Biochemist: Our target is a J domain-containing protein from Gammaproteobacteria, possibly just one domain of it. J domains typically carry a conserved His-Pro-Asp motif, here H62, P63 and D64, that helps them stimulate Hsp70 partners. The binder is a nanobody, and I number both chains sequentially.
Target sequence: MNELKGDLVAAENEINLLNSQLNYKKSTENNNLCDLDILGYEIHPSSHELRKRYKNLASIYHPDKGGSKVMMQRLNDAYEKLRRKVA
Starting nanobody: QVQLVESGGGSVQAGGSLRLSCVASGDTDDINDMGWFRQAPGKEREGVAALNIFFGSTYYADSVKGRFTVSLDNAKNTVYLQMNSLKPEDTALYYCAAAYTLLVTNDFSVNFDYWGQGTQVTVSA

In silico complex, binder last:
């Protein structure tokens, strides 16, 4: 029973990662994609949702966690821009 | 808004030590990096040390590794810079800085959103 709660958190993290990777591939194919797409959104999220998604993806992408420097830098750029718009 | 207030600067002989403090106030919940920069007269501002609050990682300029230690008291929203074995070359105005994004490398390339007024450190030969 304890494994189900851990599996749910792991599944959410994997979904967020896959969405970010898919949107990164779309972004390299179309330069107008997109700070929203990198964070896995089609429309502007709330500030709370944006912060949660950023930290979730950072926990996976950051080089301190064994992730990709390039993806983490792109994530930072997208987050900084979206923070200014969501206000 | 975040406000940063530095303290602890002063004059010291070479080989001495100082500890700088930076107190953050305001809307600090979204700050993910805090760090120290310095600028000597006639030189460009350079990164000295930084702490990634989210992961707890620390980053240092090569010129200060082994001599300076950055640390955080999260309960007090205060970052410290312990400076040991000080050299005249460490003389500069030291700034605290804070950022919404996470440092990726120790080249200090993240955009820092907030800056303190600075505290002077002077190291005599």
């Amino acid at each position: 029973m304890n494994e189900l709660k851990g599996d749910l958190v792991a599944a959410e993290n994997e979904i967020n990662l896959l969405n970010s990777q898919l949107n990164y591939k779309k972004s390299t194919e179309n330069n107008n994609l997109c700070d929203l797409d990198i964070l896995g959104y089609e429309i502007h999220p709330s500030s709370h949702e944006l912060r949660k998604r950023y930290k979730n993806l950072a926990s996976i992408y950051h080089p301190d966690k064994g992730g990709s420097k390039v993806m983490m830098q792109r994530l930072n750029d997208a987050y900084e821009k979206l923070r200014r718009k969501v206000a | 808004q975040v406000q940063l207030v530095e303290s602890g600067g002063g004059s010291v002989q070479a080989g001495g030590s100082l500890r700088l403090s930076c107190v953050a106030s305001g809307d600090t919940d979204d700050i993910n990096d805090m760090g120290w920069f310095r600028q000597a007269p006639g030189k460009e501002r350079e990164g000295v040390a930084a702490l990634n609050i989210f992961f707890g990682s620390t980053y240092y300029a090569d010129s200060v590794k082994g001599r300076f230690t950055v640390s955080l008291d999260n309960a007090k929203n205060t970052v410290y810079l312990q400076m040991n074995s000080l050299k005249p070359e460490d003389t500069a105005l030291y700034y605290c800085a804070a950022a919404y994004t996470l440092l990726v490398t120790n080249d200090f390339s993240v955009n820092f959103d907030y800056w303190g007024q600075g505290t002077q450190v002077t190291v005599s030969a």
How does the starting design sit?

Structural biologist: The model can't settle on a placement it trusts, so there are no starting contacts to rely on. Everything we discuss, structures and verdicts alike, is computed, and no experiment stands behind it. The starting design is our first reference, and a candidate replaces it only if it is predicted to be better.

Biochemist: Take D30E in CDR1 with Y100H in CDR3. Does the pair bring about stronger binding than that of the reference?

Structural biologist: No; predicted binding matches the reference, which stays. In the candidate's model, H100 hydrogen-bonds to target R83 and rests against it, while E30 only grazes target R51. E30 keeps the acidic charge of D30, and histidine is still an aromatic ring that can hydrogen-bond, so the swaps may simply be too conservative to matter.

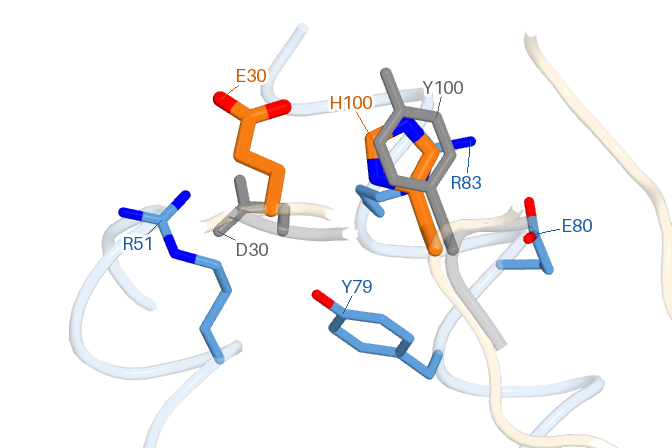
Close-up of Y100H and D30E, with the old side chains in gray, the new ones in orange and target residues R51, Y79, E80 and R83 in blue. Dashes in these pictures mark polar contacts in a single prediction; the text counts only contacts that most of the models share.

Biochemist: Suppose S57K in CDR2 and L102K in CDR3 were introduced together. What would happen to binding?

Structural biologist: It would probably weaken, by prediction, so neither swap is kept. Neither lysine has a trustworthy placement, so contacts can't explain the drop. One possibility is that two added positive charges suit a lysine- and arginine-rich target poorly, but the pair doesn't show which swap does the harm.

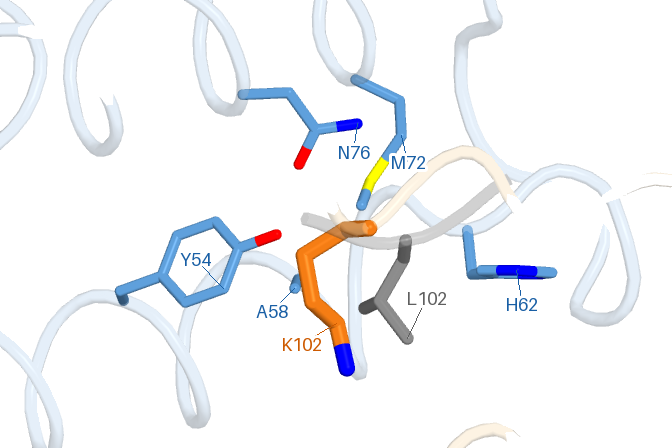
Close-up of L102K, with target residues Y54, A58, H62, M72 and N76.

Biochemist: Next is Y59R alone, at the end of CDR2. Summarise its binding consequence.

Structural biologist: Unaltered binding, as predicted, and the reference stands. The swap trades an aromatic ring for a long, positively charged chain, yet neither residue is placed with confidence. The model gives no contact-based reason for the tie.

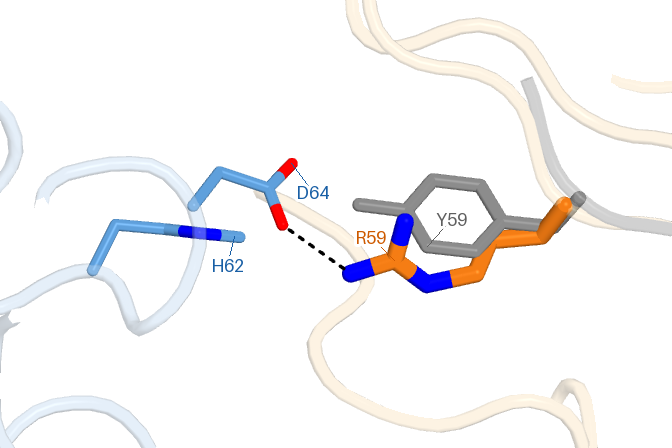
Close-up of Y59R, with target residues H62 and D64.

Biochemist: Now two neighbours in CDR3, L102E and L103I. Is predicted binding diminished in this candidate?

Structural biologist: Yes, diminished, and the reference is unchanged. L103I swaps one greasy side chain for another of similar size, whereas L102E puts a charge where there was none. The charge looks the likelier problem, but the swaps were made together and the contacts are unresolved, so that remains a guess.

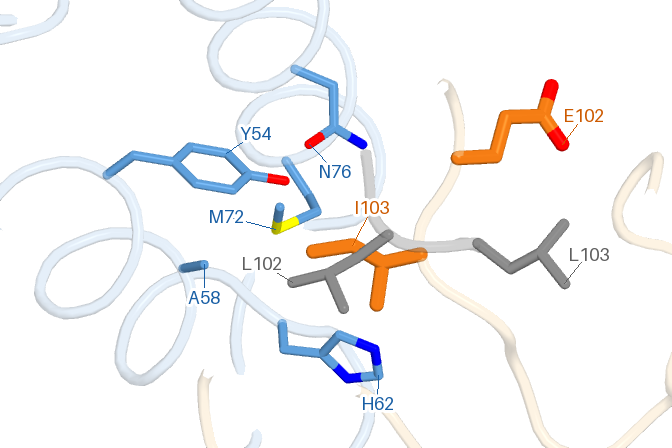
Close-up of L102E and L103I, with target residues Y54, A58, H62, M72 and N76.

Biochemist: Back to CDR2 for F54L with F55Y. Is the pair deleterious to binding?

Structural biologist: No, it is predicted to be neutral, and the reference keeps both phenylalanines. Leucine stays hydrophobic and tyrosine stays aromatic, which may be why little changes. Again, there is no dependable pose to check that against.

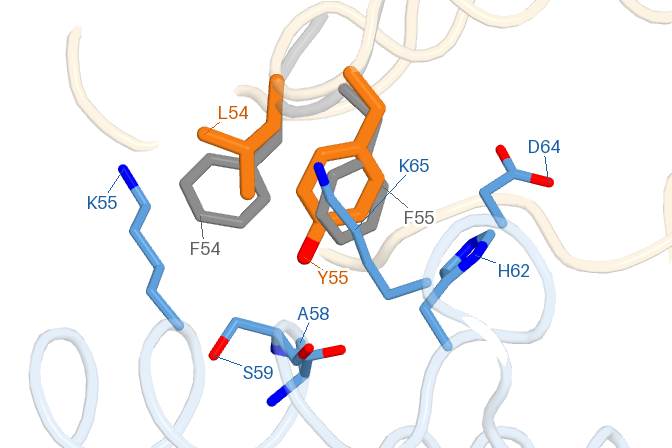
Close-up of F55Y and F54L, with target residues K55, A58, S59, H62, D64 and K65.

Biochemist: Consider D29T in CDR1 with N52L in CDR2. Affinity-enhancing, affinity-reducing or affinity-neutral?

Structural biologist: Affinity-enhancing, by prediction, so both swaps carry forward into a new reference. T29 makes slight contact with target R51, and L52 lightly touches target H62 and D64. Replacing polar asparagine with leucine may offer H62 a greasier surface, but the contacts are faint and the two effects can't be separated.

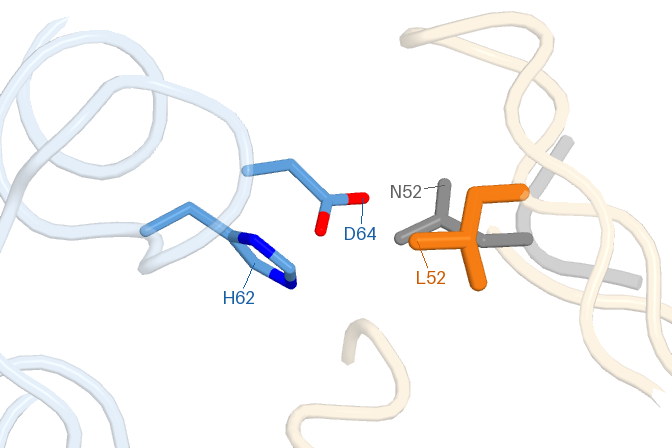
Close-up of N52L, with target residues H62 and D64.

Biochemist: On that reference, T101V in CDR3 is a single swap. Does it bring about stronger binding than that of the reference?

Structural biologist: Yes, stronger binding is predicted, and V101 is carried forward. Both T101 and V101 lie against target N76 and E80, so the partners don't change, though L52 now packs against target H62. Valine is close to threonine in size but has no hydroxyl, so a likely reason is that it costs less to bury.

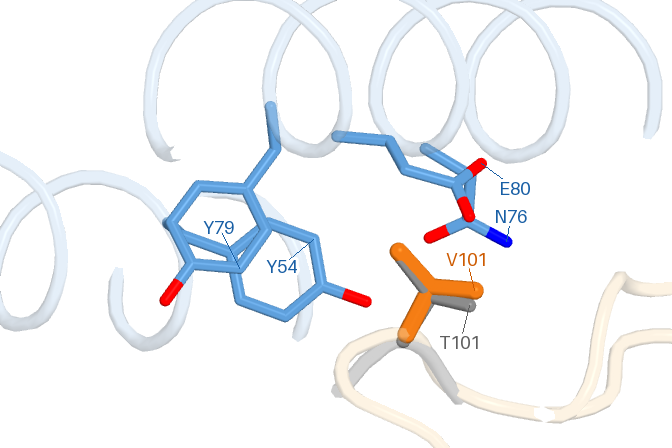
Close-up of T101V, with target residues Y54, N76, Y79 and E80.

Biochemist: Suppose F55I and L102M were introduced. What would happen to binding?

Structural biologist: Probably little change at all, so F55 and L102 remain. F55 packs against target A58, S59, H62 and K65; I55 keeps only H62 and K65. At 102, the backbone hydrogen bonds to target Y54 and N76 survive, and the methionine gains A58 but gives up H62. Both newcomers are hydrophobic, which may be why the exchange is tolerated.

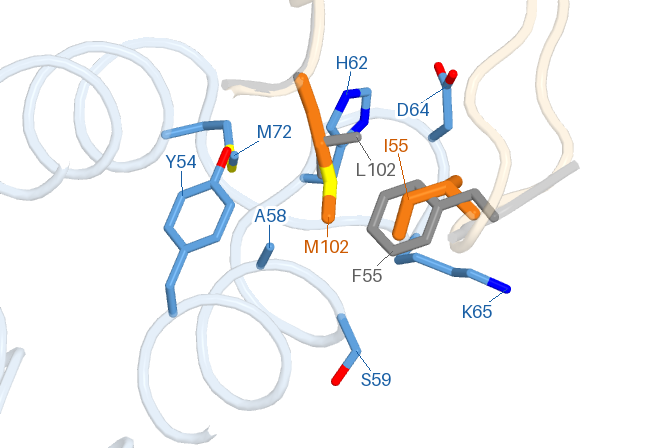
Close-up of L102M and F55I, with target residues Y54, A58, S59, H62, D64, K65 and M72.

Biochemist: Try Y59W in CDR2 with Y100H in CDR3. Summarise the consequence for binding.

Structural biologist: Unaltered binding is the prediction, and the reference holds. Y59 hydrogen-bonds to target D64 and packs on it, but W59 makes no lasting contact, and S57 loses its own hydrogen bond to D64. H100 still packs on target R83 and adds a hydrogen bond, while D30 trades its salt bridge with R51 for contacts with Y79. The gains and losses may roughly cancel.

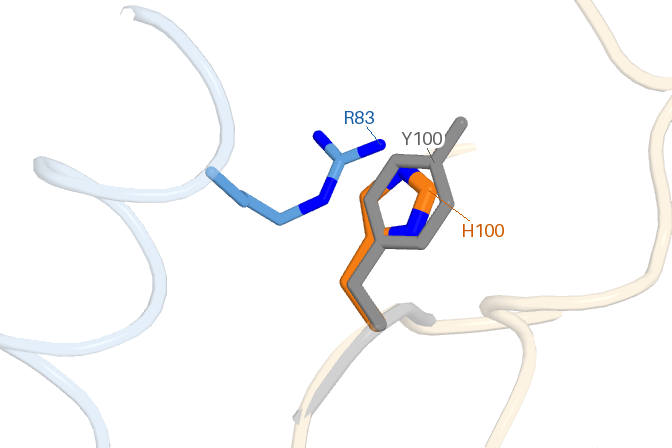
Close-up of Y100H, with target residue R83.

Biochemist: F54H and Y59H put two histidines into CDR2. Is predicted binding diminished in this candidate?

Structural biologist: No; it is enhanced, and both histidines join the reference. H54 rests on target K55 just as F54 did. H59 keeps the hydrogen bond to target D64 but not the packing, which S57 now supplies. Histidine is smaller than tyrosine and may leave S57 more room beside D64, though the credit can't be divided between the swaps.

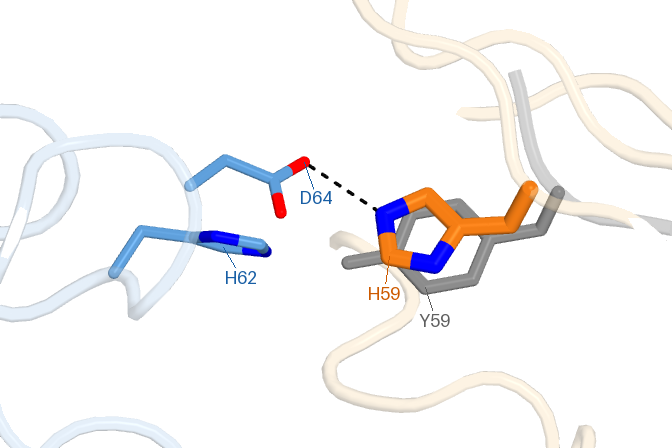
Close-up of Y59H, with target residues H62 and D64.

Biochemist: Next, D33T in CDR1 and Y100F in CDR3. Is this pair deleterious to binding?

Structural biologist: No; it is predicted to be advantageous, and both swaps are carried forward. Position 33 has no stable contact with the target before or after. F100 packs on target R83 as Y100 did, and D30 now packs there too instead of on R51. Phenylalanine keeps the flat ring that suits an arginine and drops a polar hydroxyl, which may help, but D33T could also contribute.

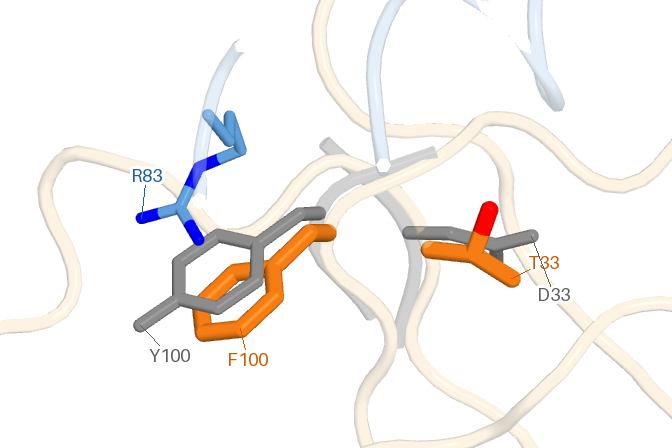
Close-up of Y100F and D33T, with target residue R83.

Biochemist: S57K comes up alone this time, in CDR2. How would you categorise it?

Structural biologist: Affinity-reducing, by prediction, so S57 stays. The serine hydrogen-bonds to target D64 and packs on it; the lysine keeps only the packing. A positive charge beside an acid sounds attractive, but no salt bridge forms in the model, and the lost hydrogen bond is a plausible cost.

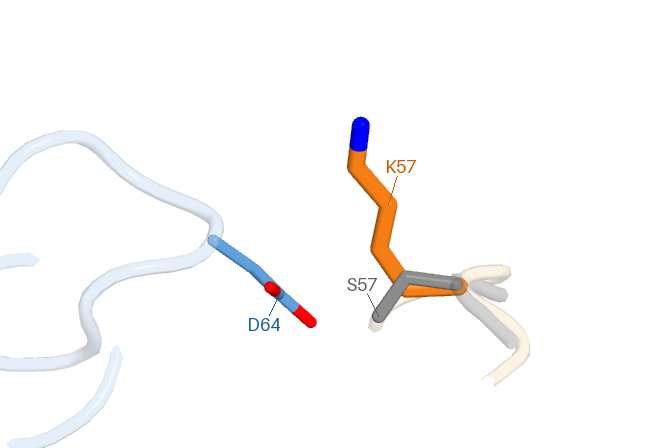
Close-up of S57K, with target residue D64.

Biochemist: Take L52K in CDR2 with L102W in CDR3. Does the pair bring about stronger binding than that of the reference?

Structural biologist: No, binding is predicted to weaken by a large margin, and both leucines stay. K52 does form a salt bridge with target D64, but the packing of L52 on H62 goes, as does H59's hydrogen bond to D64. W102 keeps the backbone hydrogen bonds to Y54 and N76 but swaps H62 and M72 for K55 and A58. The bulky tryptophan may fit poorly where leucine sat, though the pair doesn't isolate it.

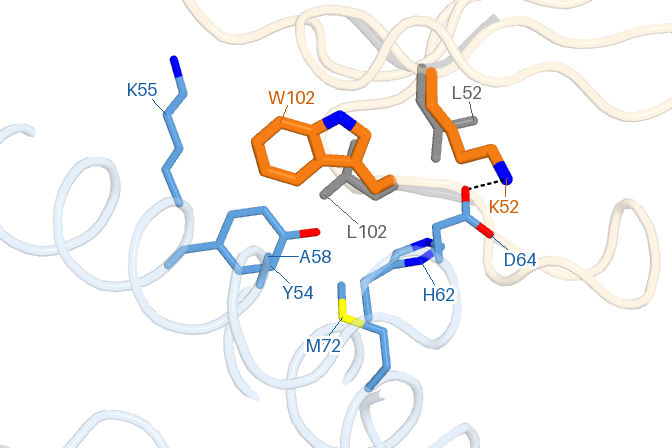
Close-up of L102W and L52K, with target residues Y54, K55, A58, H62, D64 and M72.

Biochemist: Suppose F55D in CDR2 and T105N in CDR3 were introduced. What would happen to binding?

Structural biologist: It would probably weaken, and greatly. The reference is unchanged. F55 packs on target A58, S59, H62 and K65, and D55 holds none of them, even with a lysine nearby. N105 moves from target K69 to P63, and S57 loses its hydrogen bond to D64. Losing the greasy ring at 55 is the likeliest cause, but T105N may share the blame.

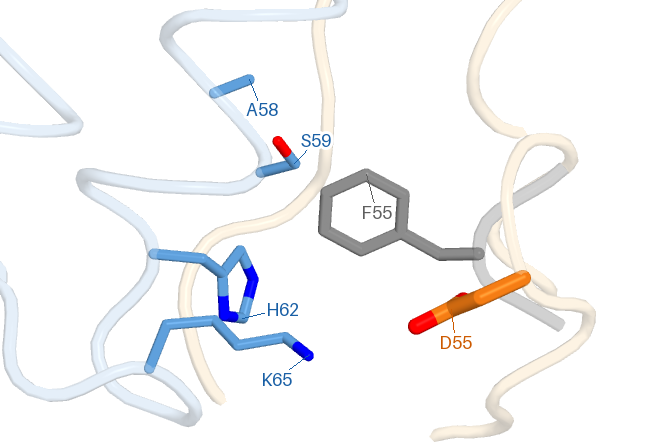
Close-up of F55D, with target residues A58, S59, H62 and K65.

Biochemist: Now L52Y in CDR2 with F100V in CDR3. Summarise the binding consequence.

Structural biologist: Much reduced binding, by prediction, so L52 and F100 remain. Y52 still packs on target H62 and V100 still touches R83, but S57 loses its hydrogen bond to D64 and L102 its packing on Y54. Valine has no aromatic ring to lay against R83, a plausible part of the loss. The candidate even relieves a like-charge contact between binder D113 and target E80, without being rescued by it.

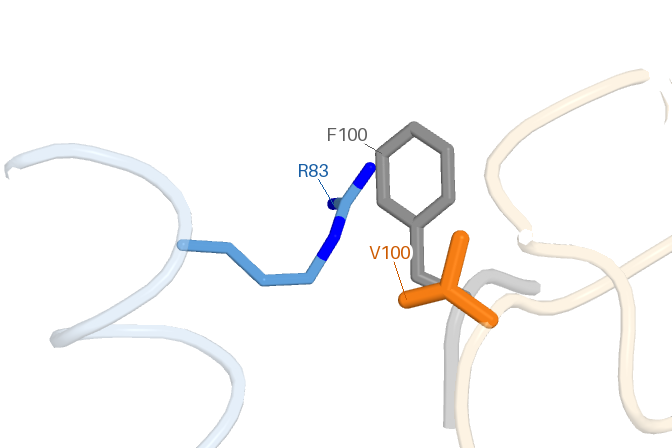
Close-up of F100V, with target residue R83.

Biochemist: And F55P in CDR2 with V104I in CDR3. Is predicted binding diminished?

Structural biologist: Yes, markedly diminished, and neither swap is kept. P55 retains only target K65 of the four residues F55 packs on. I104 holds P63, M72 and Q73 but drops K69. Proline is smaller and has no aromatic ring, so lost packing at 55 is a reasonable explanation, with V104I's share unknown.

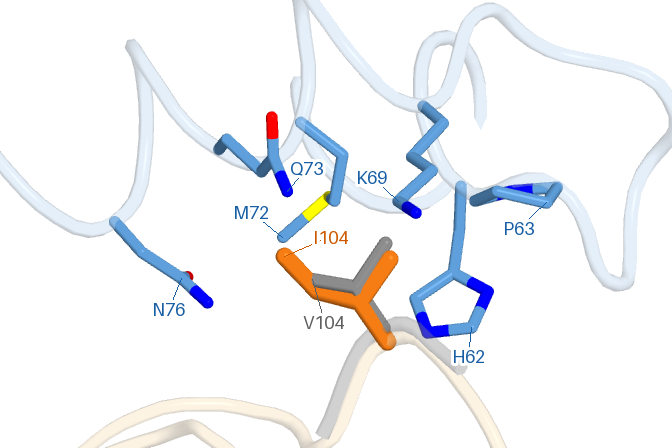
Close-up of V104I, with target residues H62, P63, K69, M72, Q73 and N76.

Biochemist: So which design comes out on top?

Structural biologist: The reference completed by D33T and Y100F. It also carries D29T, N52L, T101V, F54H and Y59H, is predicted to be far better than the start, and has a confidently modelled interface.
Final nanobody: QVQLVESGGGSVQAGGSLRLSCVASGDTTDINTMGWFRQAPGKEREGVAALLIHFGSTHYADSVKGRFTVSLDNAKNTVYLQMNSLKPEDTALYYCAAAFVLLVTNDFSVNFDYWGQGTQVTVSA

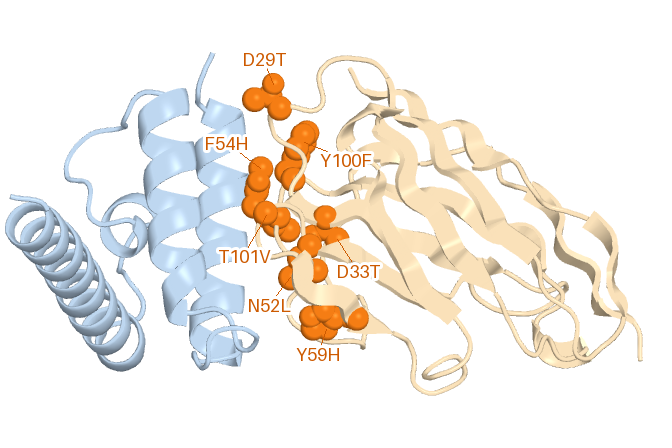
The whole final complex, with the target in pale blue, the binder in pale orange and the side chains that differ from the start shown as orange spheres.

Biochemist: What does this target want from a binder, then?

Structural biologist: The predictions favor a greasy core with a few well-placed polar contacts. In CDR3, L102 sits against target Y54, H62 and M72 while its backbone hydrogen-bonds to Y54 and N76. Methionine was tolerated there, but candidates with lysine, glutamate or tryptophan fell, each alongside another swap. V101 beside N76 and E80 is the clearest gain, since it was tested alone. V104 packs around P63, K69, M72 and Q73.

Biochemist: And CDR2?

Structural biologist: Position 55 favors a sizeable hydrophobic side chain over A58, S59, H62 and K65. Isoleucine and tyrosine came in pairs that tied; aspartate and proline came in pairs that fell badly. Leucine at 52 suits H62, though it was never tested alone. Near D64, keep S57 small and able to hydrogen-bond, because lysine hurt there even by itself. Position 59 is more forgiving: arginine alone tied, and histidine arrived in a winning pair.

Biochemist: What about the arginines?

Structural biologist: An aromatic at 100 suits R83. Tyrosine, histidine and phenylalanine all served, while valine came in a pair that fell badly. Acidic D30 complements R51 and R83 with salt bridges in the final model. What to avoid is adding charge in the greasy core, or trusting one new salt bridge to repay lost packing. One flaw remains, D113 close to the like-charged E80, and no swap has tested that position directly.